Target, an HTH asnC-type domain-containing protein from the TACK group: MAMMRAHDASNRRELDEELLRILEEDCTLTYQEMARRVGRSLWAVRYRVEALRRSGAIKGCRAAVDYKSMGYDKVVLFFNIPPEHMREALEFMKSQSIIKSISMISGDKRFVVTMVGKSIDDIRKFIVDNLTKYKIYDAELDIVIDEIK

Starting design, a 93-residue minibinder: MRRITFREFMRSHARIGPDHVIVRLEPEEVERLGEMLRESGVSPEAVVRLAEDEIEIKSPPFRSDEEAEHFALQTFLYVLFAQAESRAEAARQ

Computed backbone of the complex, before any changes:
């Protein structure tokens, strides 16, 4: 029984990992198509995918957009936030569509965000008008020239 | 200065007055920031030339240290954008 539970957990982990890989490539697949690819029952696949959604392992399904081809600009901003402003600044930034990703990193700039706007001026105005009130500091900024992948 | 911190910017580019802060920039930096400075509400009278290669931008009157820091930080971010745009232009060649 203990050996069977360890074996079942290992099999579940392997199935979960394959389902995540498949969904990461194409999240529009049906449960039937996914079941066919992993060689499992529709019931097993549905059960595991729904469990992965509930646990938060699957955060959603999104198109991969080539904004540069549409004439948009992209900026990478590195910065720090004072502890007393950190929660409210992160909550604000998470709600903003111009901000495409927020990461806490191990460097001397603790945060890095990517931003996409219709122009460099729009991105600049957003940063100046909205982020200075949180007293961000040690900021560094680069413009993305090309996205290779 | 590509990796200048805000603290380094304040030390080398700013002076704090009784109710304003003055930020010193080179003419090339001001020219690149021209339209952006106007959009941020910096009046023409706030741009004061001290020397041929030294231009100062005077903040509006501030009522608190937070307003002074806000103006200085906005100016710093404008400089960062101007430098990033210059680097991007060079890299596209």
């Amino acid at each position: 029984m203990a050996m069977m539970r360890a074996h079942d957990a290992s099999n579940r982990r392997e199935l979960d990992e394959e389902l995540l890989r498949i969904l990461e490539e194409d999240c529009t697949l049906t449960y039937q198509e996914m079941a066919r690819r992993v060689g499992r029952s529709l019931w097993a696949v549905r059960y595991r995918v729904e469990a992965l959604r509930r646990s938060g392992a699957i955060k959603g399904c999104r198109a991969a957009v080539d904004y540069k081809s549409m004439g948009y600009d992209k900026v990478v901003l590195f910065f720090n936030i004072p502890p007393e402003h950190m929660r409210e600044a992160l909550e604000f930034m998470k709600s903003q569509s111009i901000i495409k990703s927020i990461s806490m990193i191990s460097g001397d700039k603790r945060f890095v965000v990517t931003m996409v706007g219709k122009s460099i001026d729009d991105i600049r105005k957003f940063i100046v008008d909205n982020l200075t009130k949180y007293k961000i500091y040690d900021a560094e900024l680069d413009i993305v020239i090309d996205e290779i992948k | 200065m590509r990796r200048i911190t805000f603290r380094e910017f304040m030390r080398s580019h700013a002076r704090i007055g009784p109710d304003h802060v003055i930020v010193r920039l080179e003419p090339e930096e001001v020219e690149r920031l021209g339209e952006m400075l106007r959009e941020s509400g910096v009046s023409p009278e706030a741009v004061v030339r001290l020397a041929e290669d030294e231009i100062e931008i005077k903040s509006p009157p501030f009522r608190s240290d937070e307003e002074a820091e806000h103006f200085a930080l906005q100016t710093f971010l404008y400089v960062l954008f101007a430098q990033a745009e210059s680097r991007a232009e060079a890299a596209r060649q």

The site on the target combines a helix, running from Ile120 to Lys133, with a loop and a strand that carries Glu140, Leu141, Asp142 and Ile143. Hydrophobic side chains such as Ile123, Ile127 and Val128 lie among charged ones, including Asp121 and Arg124. The binder meets this surface mainly with helix 3, with further contacts from helix 2 and a loop near its N-terminus.

All structures and binding effects here are inferred by computation, not observed in experiments. Each mutant is made from, and compared with, the baseline, meaning the best design so far.

## Mutant 1: L80Y

Binder Leu80, in helix 3, rests against target Ala139. With tyrosine in its place, the design ranks far lower, and leucine stays. The model cannot place this mutant reliably on the target. A longer, rigid ring with a polar tip may not fit the space that leucine occupies.

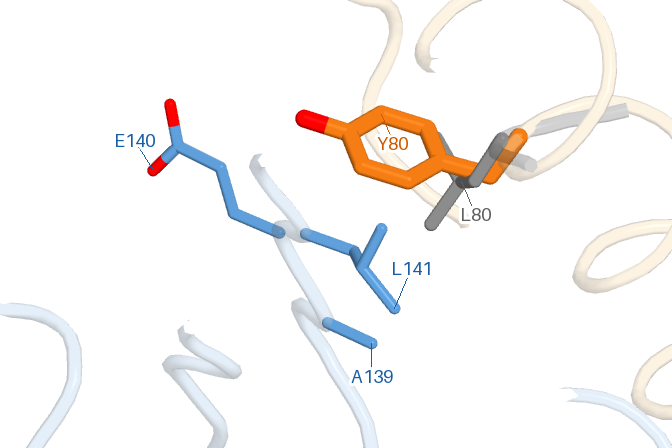
L80Y near target Ala139, Glu140 and Leu141, with the old side chain in gray, the new one in orange and target residues in blue. Throughout, dashed lines are the polar contacts of just the one model drawn; the discussion ignores those that don't recur across predictions.

## Mutant 2: A84W

One turn along helix 3, binder Ala84 touches target Leu141 and Ile143. The tryptophan mutant underperforms in silico by a wide margin and is dropped. No dependable bound arrangement emerges. Alanine probably lets the helix lie close to the target strand, where an indole would force the two apart.

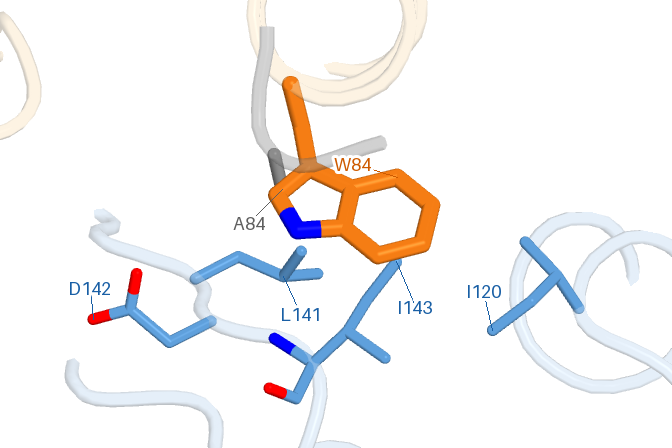
A84W laid onto the baseline's pose, with target Ile120, Leu141, Asp142 and Ile143.

## Mutant 3: F81W

Binder Phe81 reaches from helix 3 to target Ile120, Ile123, Arg124, Ile127 and Leu141, spanning helix and strand. Tryptophan here is less likely to bind, by the model, so the baseline stands. The mutant's position on the target is uncertain, but the result suggests that this pocket selects for size and shape as well as aromatic character.

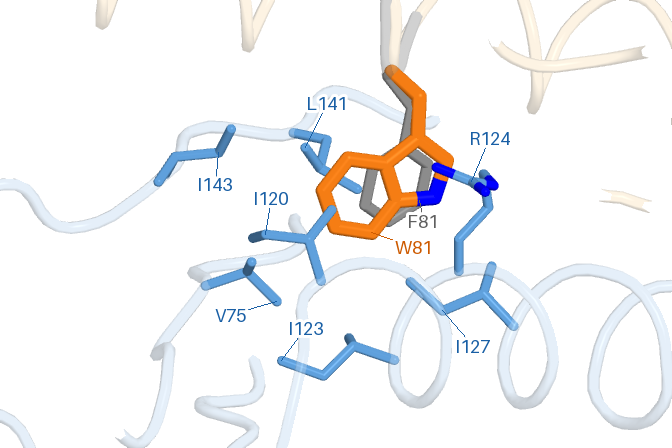
F81W among target Val75, Ile120, Ile123, Arg124, Ile127, Leu141 and Ile143.

## Mutant 4: E85D

Binder Glu85, in helix 3, lies against target Ile120 and Ile143. Shortening it to aspartate leaves the ranking about the same, and glutamate is retained. Asp85 only grazes Ile143, which suggests that the packing lost with the shorter side chain matters little.

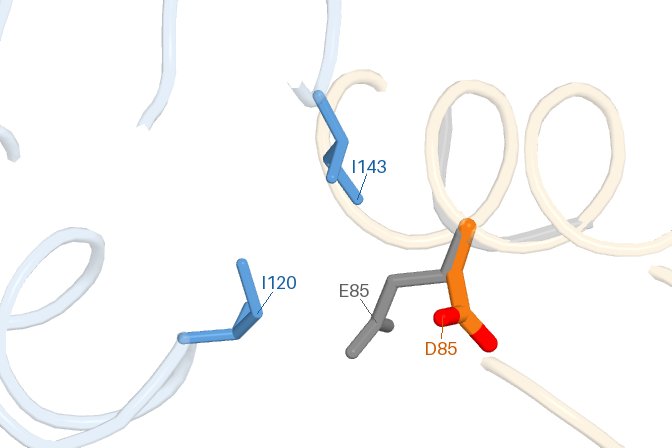
E85D beside target Ile120 and Ile143.

## Mutant 5: R3D

Arg3, in the binder's N-terminal loop, leans on target Glu140 and forms a salt bridge with it. The charge-reversed mutant ranks about level with the baseline and is not adopted. Asp3 still touches Glu140, now like charge against like, and hydrogen-bonds to the backbone of target Leu141. That bond may offset the repulsion, or this loop may simply contribute little.

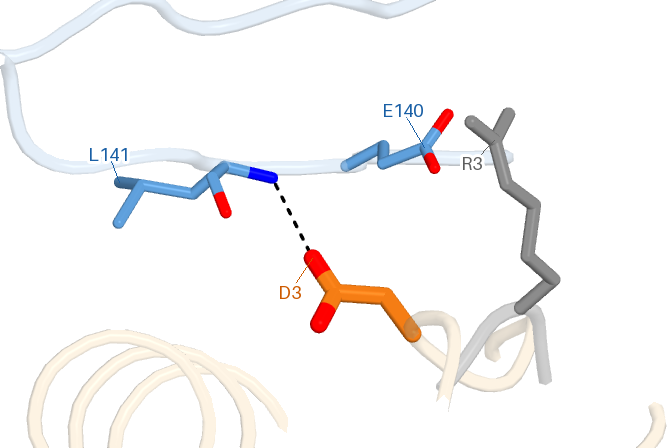
R3D with target Glu140 and Leu141.

## Mutant 6: M36A

In helix 2, binder Met36 packs against target Arg124. The alanine mutant outperforms the starting design in silico and becomes the baseline. Ala36 hydrogen-bonds to Arg124 through its backbone. Removing the long side chain plausibly gives the arginine access to the main chain of helix 2.

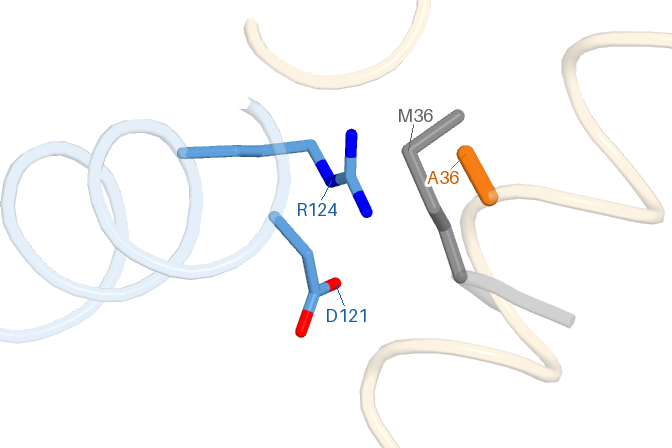
M36A near target Asp121 and Arg124.

## Mutant 7: A36W

Binder Ala36, with its backbone hydrogen bond to target Arg124, now becomes tryptophan. This mutant ranks lower, so alanine carries forward. Trp36 makes only glancing contact with target Val128, and the hydrogen bond is gone. A like-charge approach between binder Glu39 and target Asp121 also disappears, evidently without compensating. Like methionine, tryptophan may obstruct the arginine's path to the backbone.

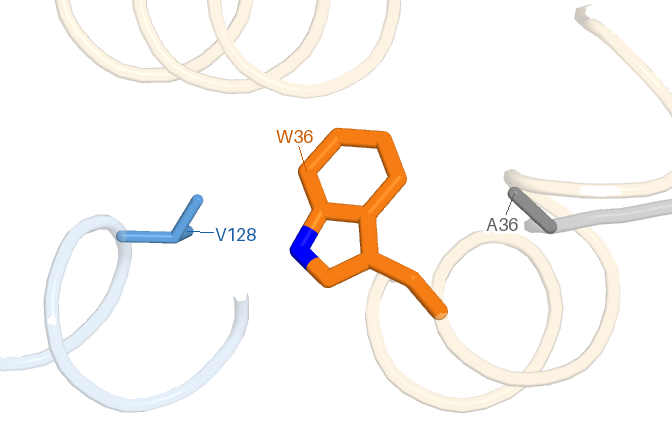
A36W and target Val128, with the baseline binder laid onto the mutant's pose.

## Mutant 8: E85Y

Tyrosine replaces binder Glu85, the helix 3 residue in contact with target Ile120 and Ile143. By the model, binding becomes less likely, and the mutation is set aside. Tyr85 keeps only the Ile143 contact. Aspartate also gives up Ile120 at no clear cost, so the ring's bulk or the missing negative charge is the likelier cause.

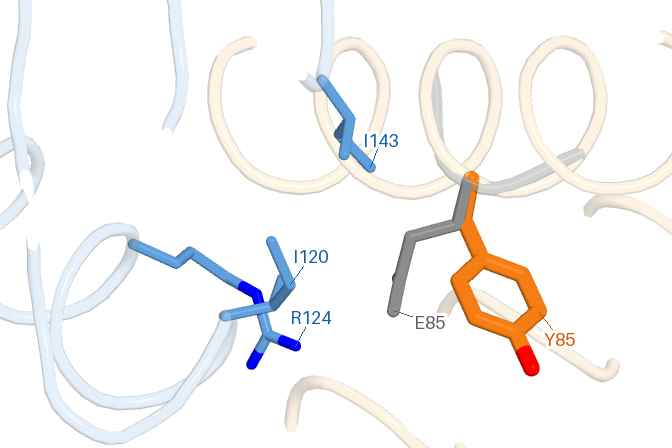
E85Y with target Ile120, Arg124 and Ile143.

## Mutant 9: Y78K

In the current baseline, binder Tyr78 of helix 3 lies against target Arg124 and Val128. Lysine underperforms in silico, and tyrosine remains. Lys78 touches the same residues, so the contacts alone do not explain the drop. A flexible chain may cover them less well than a ring, and it brings positive charge toward the arginine.

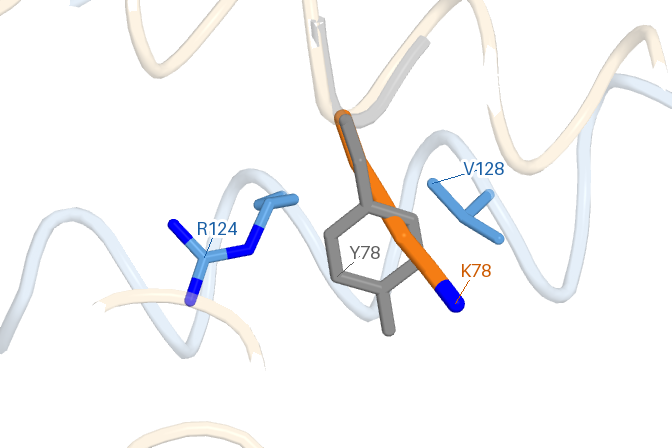
Y78K beside target Arg124 and Val128.

## Mutant 10: R87M

Binder Arg87, late in helix 3, hydrogen-bonds to the backbone of target Leu141 and forms a salt bridge with Asp142. Methionine ranks lower and is not kept. Met87 has no consistent contact with the target, although binder Leu80 gains packing against target Glu140 and Leu141. That gain apparently cannot replace the arginine's polar links to the strand.

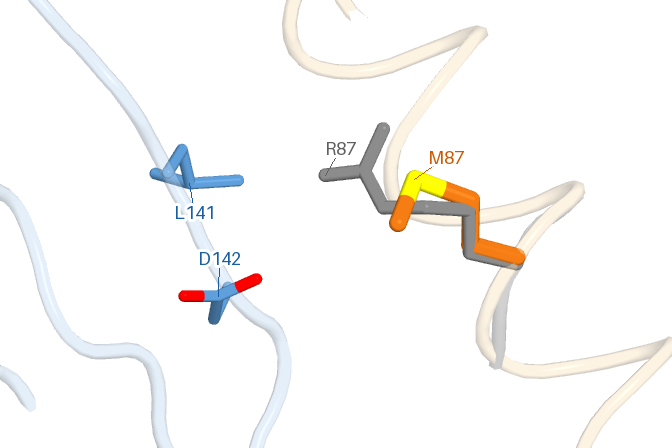
R87M near target Leu141 and Asp142.

## Mutant 11: E85L

Binder Glu85 changes to leucine, offering a hydrophobic partner to its target neighbours Ile120 and Ile143. The model rates this mutant far less likely to bind, and the baseline holds. There is no trustworthy complex to inspect. With aspartate tolerated and both tyrosine and leucine disfavored, the position seems to prefer an acid, perhaps because target Arg124 is nearby.

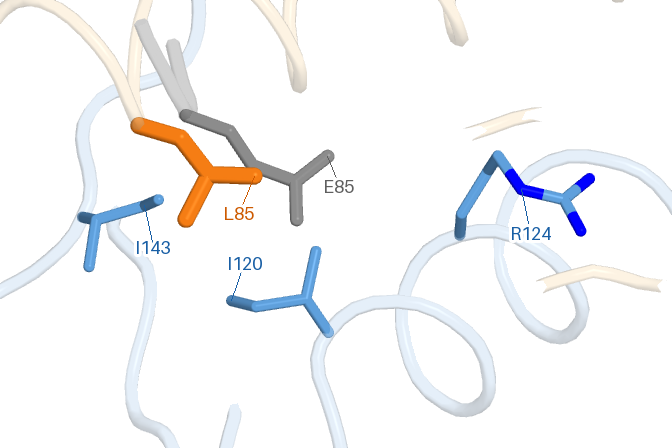
E85L with target Ile120, Arg124 and Ile143.

## Mutant 12: F81D

Aspartate replaces binder Phe81 in the pocket formed by target Ile120, Ile123, Arg124, Ile127 and Leu141. The mutant ranks far below the baseline and is discarded. Its docking is unresolved. The mutation probably both empties a largely hydrophobic pocket and asks it to bury a charge, which is costly because the carboxylate must shed water.

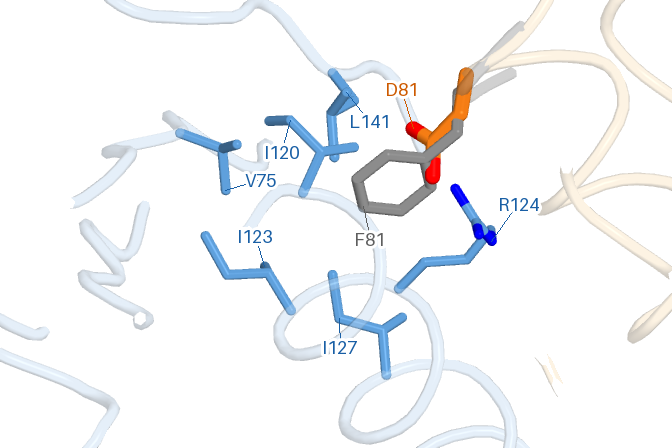
F81D laid onto the baseline's pose, among target Val75, Ile120, Ile123, Arg124, Ile127 and Leu141.

## Mutant 13: A84E

Binder Ala84, which touches target Ile143 in this baseline, becomes glutamate. In silico the mutant underperforms, so alanine stays. Glu84 reaches target Leu141, Asp142 and Ile143, placing its charge close to that of Asp142. Binder Arg87 loses both its hydrogen bond and its salt bridge, and binder Glu85 comes near target Asp121. Repulsion and the lost polar links likely outweigh the added packing, including that of binder Leu80 on target Glu140 and Leu141.

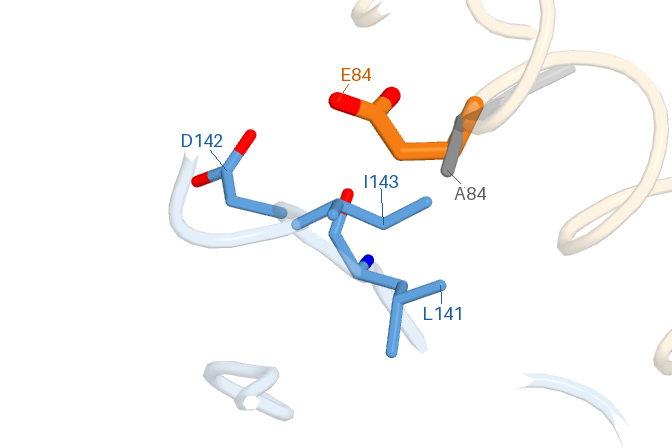
A84E beside target Leu141, Asp142 and Ile143.

## Mutant 14: S40D

Binder Ser40, in helix 2, hydrogen-bonds to target Asp121 and Arg124. With aspartate, the design is more likely to bind, by the model, and S40D joins M36A in the baseline. Asp40 forms a salt bridge with Arg124, while binder Ala36 now packs against that arginine and binder Glu39 against Asp121. The charge pair may help seat helix 2 more closely.

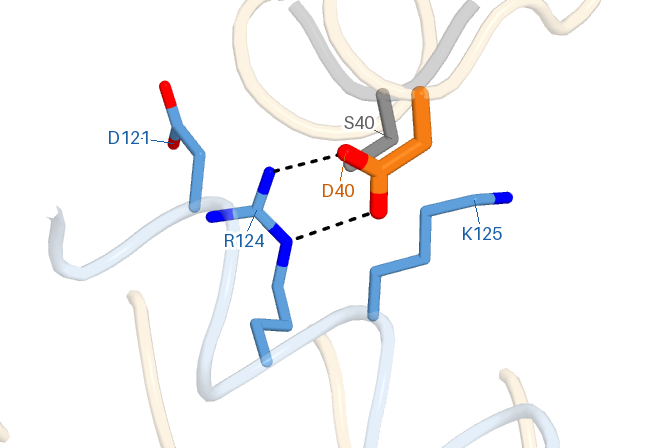
S40D near target Asp121, Arg124 and Lys125.

## Mutant 15: L77I

Binder Leu77, in helix 3, sits against target Ile127 and Val128. Its isomer isoleucine ranks higher and enters the baseline. Ile77 has the same partners, while binder His70 gains a hydrogen bond to target Thr132 and binder Glu85 loses contact with target Ile120. Branching closer to the backbone may subtly adjust how the helix sits, though the contacts do not settle the cause.

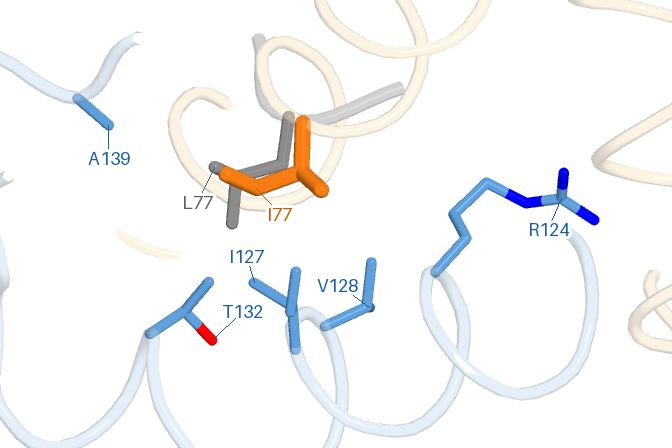
L77I with target Arg124, Ile127, Val128, Thr132 and Ala139.

## Mutant 16: E39A

Binder Glu39, in helix 2, touches target Asp121 despite their shared negative charge. The alanine mutant performs about the same in silico, and the baseline is unchanged. Ala39 just brushes target Asp121 and Arg124. Relief from repulsion and loss of packing may roughly cancel.

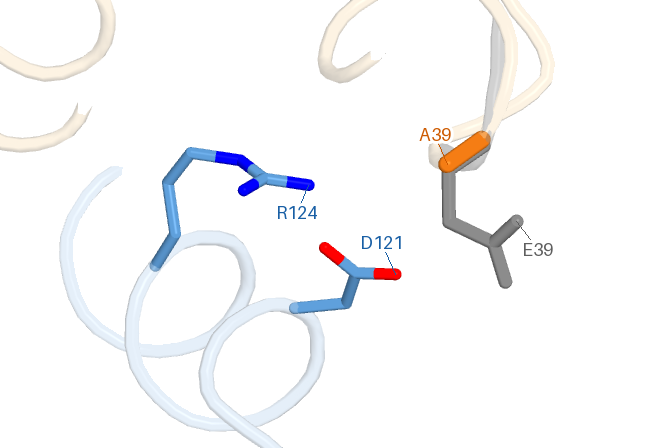
E39A beside target Asp121 and Arg124.

## Final design

The best design carries M36A+S40D+L77I, ranks far higher than the start and has a confidently predicted interface.

Final sequence: MRRITFREFMRSHARIGPDHVIVRLEPEEVERLGEALREDGVSPEAVVRLAEDEIEIKSPPFRSDEEAEHFALQTFIYVLFAQAESRAEAARQ

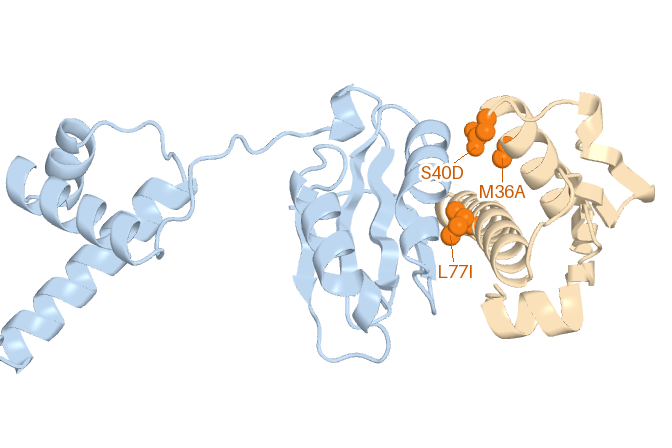
The whole final complex, with the target in pale blue, the binder in pale orange and side chains that differ from the start as orange spheres.

## What the target wants

The predictions favor a binder helix with a closely fitted hydrophobic face. Phe81 fills the pocket between the target's helix and strand, Ile77 meets target Ile127 and Val128, and Tyr78 covers target Arg124 and Val128. Binder Leu80 and the small Ala84 complete this face. Larger side chains at binder positions 80, 81 and 84 are disfavored, as are acids at 81 and 84 and lysine at 78.

Around that core, the model favors specific polar partners. Binder Arg87 engages the backbone of target Leu141 and the charge of Asp142. Target Arg124 is best served by a small residue at binder position 36 and aspartate at 40. Binder position 85 does better with an acid than with leucine or tyrosine, despite its hydrophobic neighbours, while positions 3 and 39 tolerate the substitutions tried. Across the site, the predictions reward matched shape and charge over added bulk.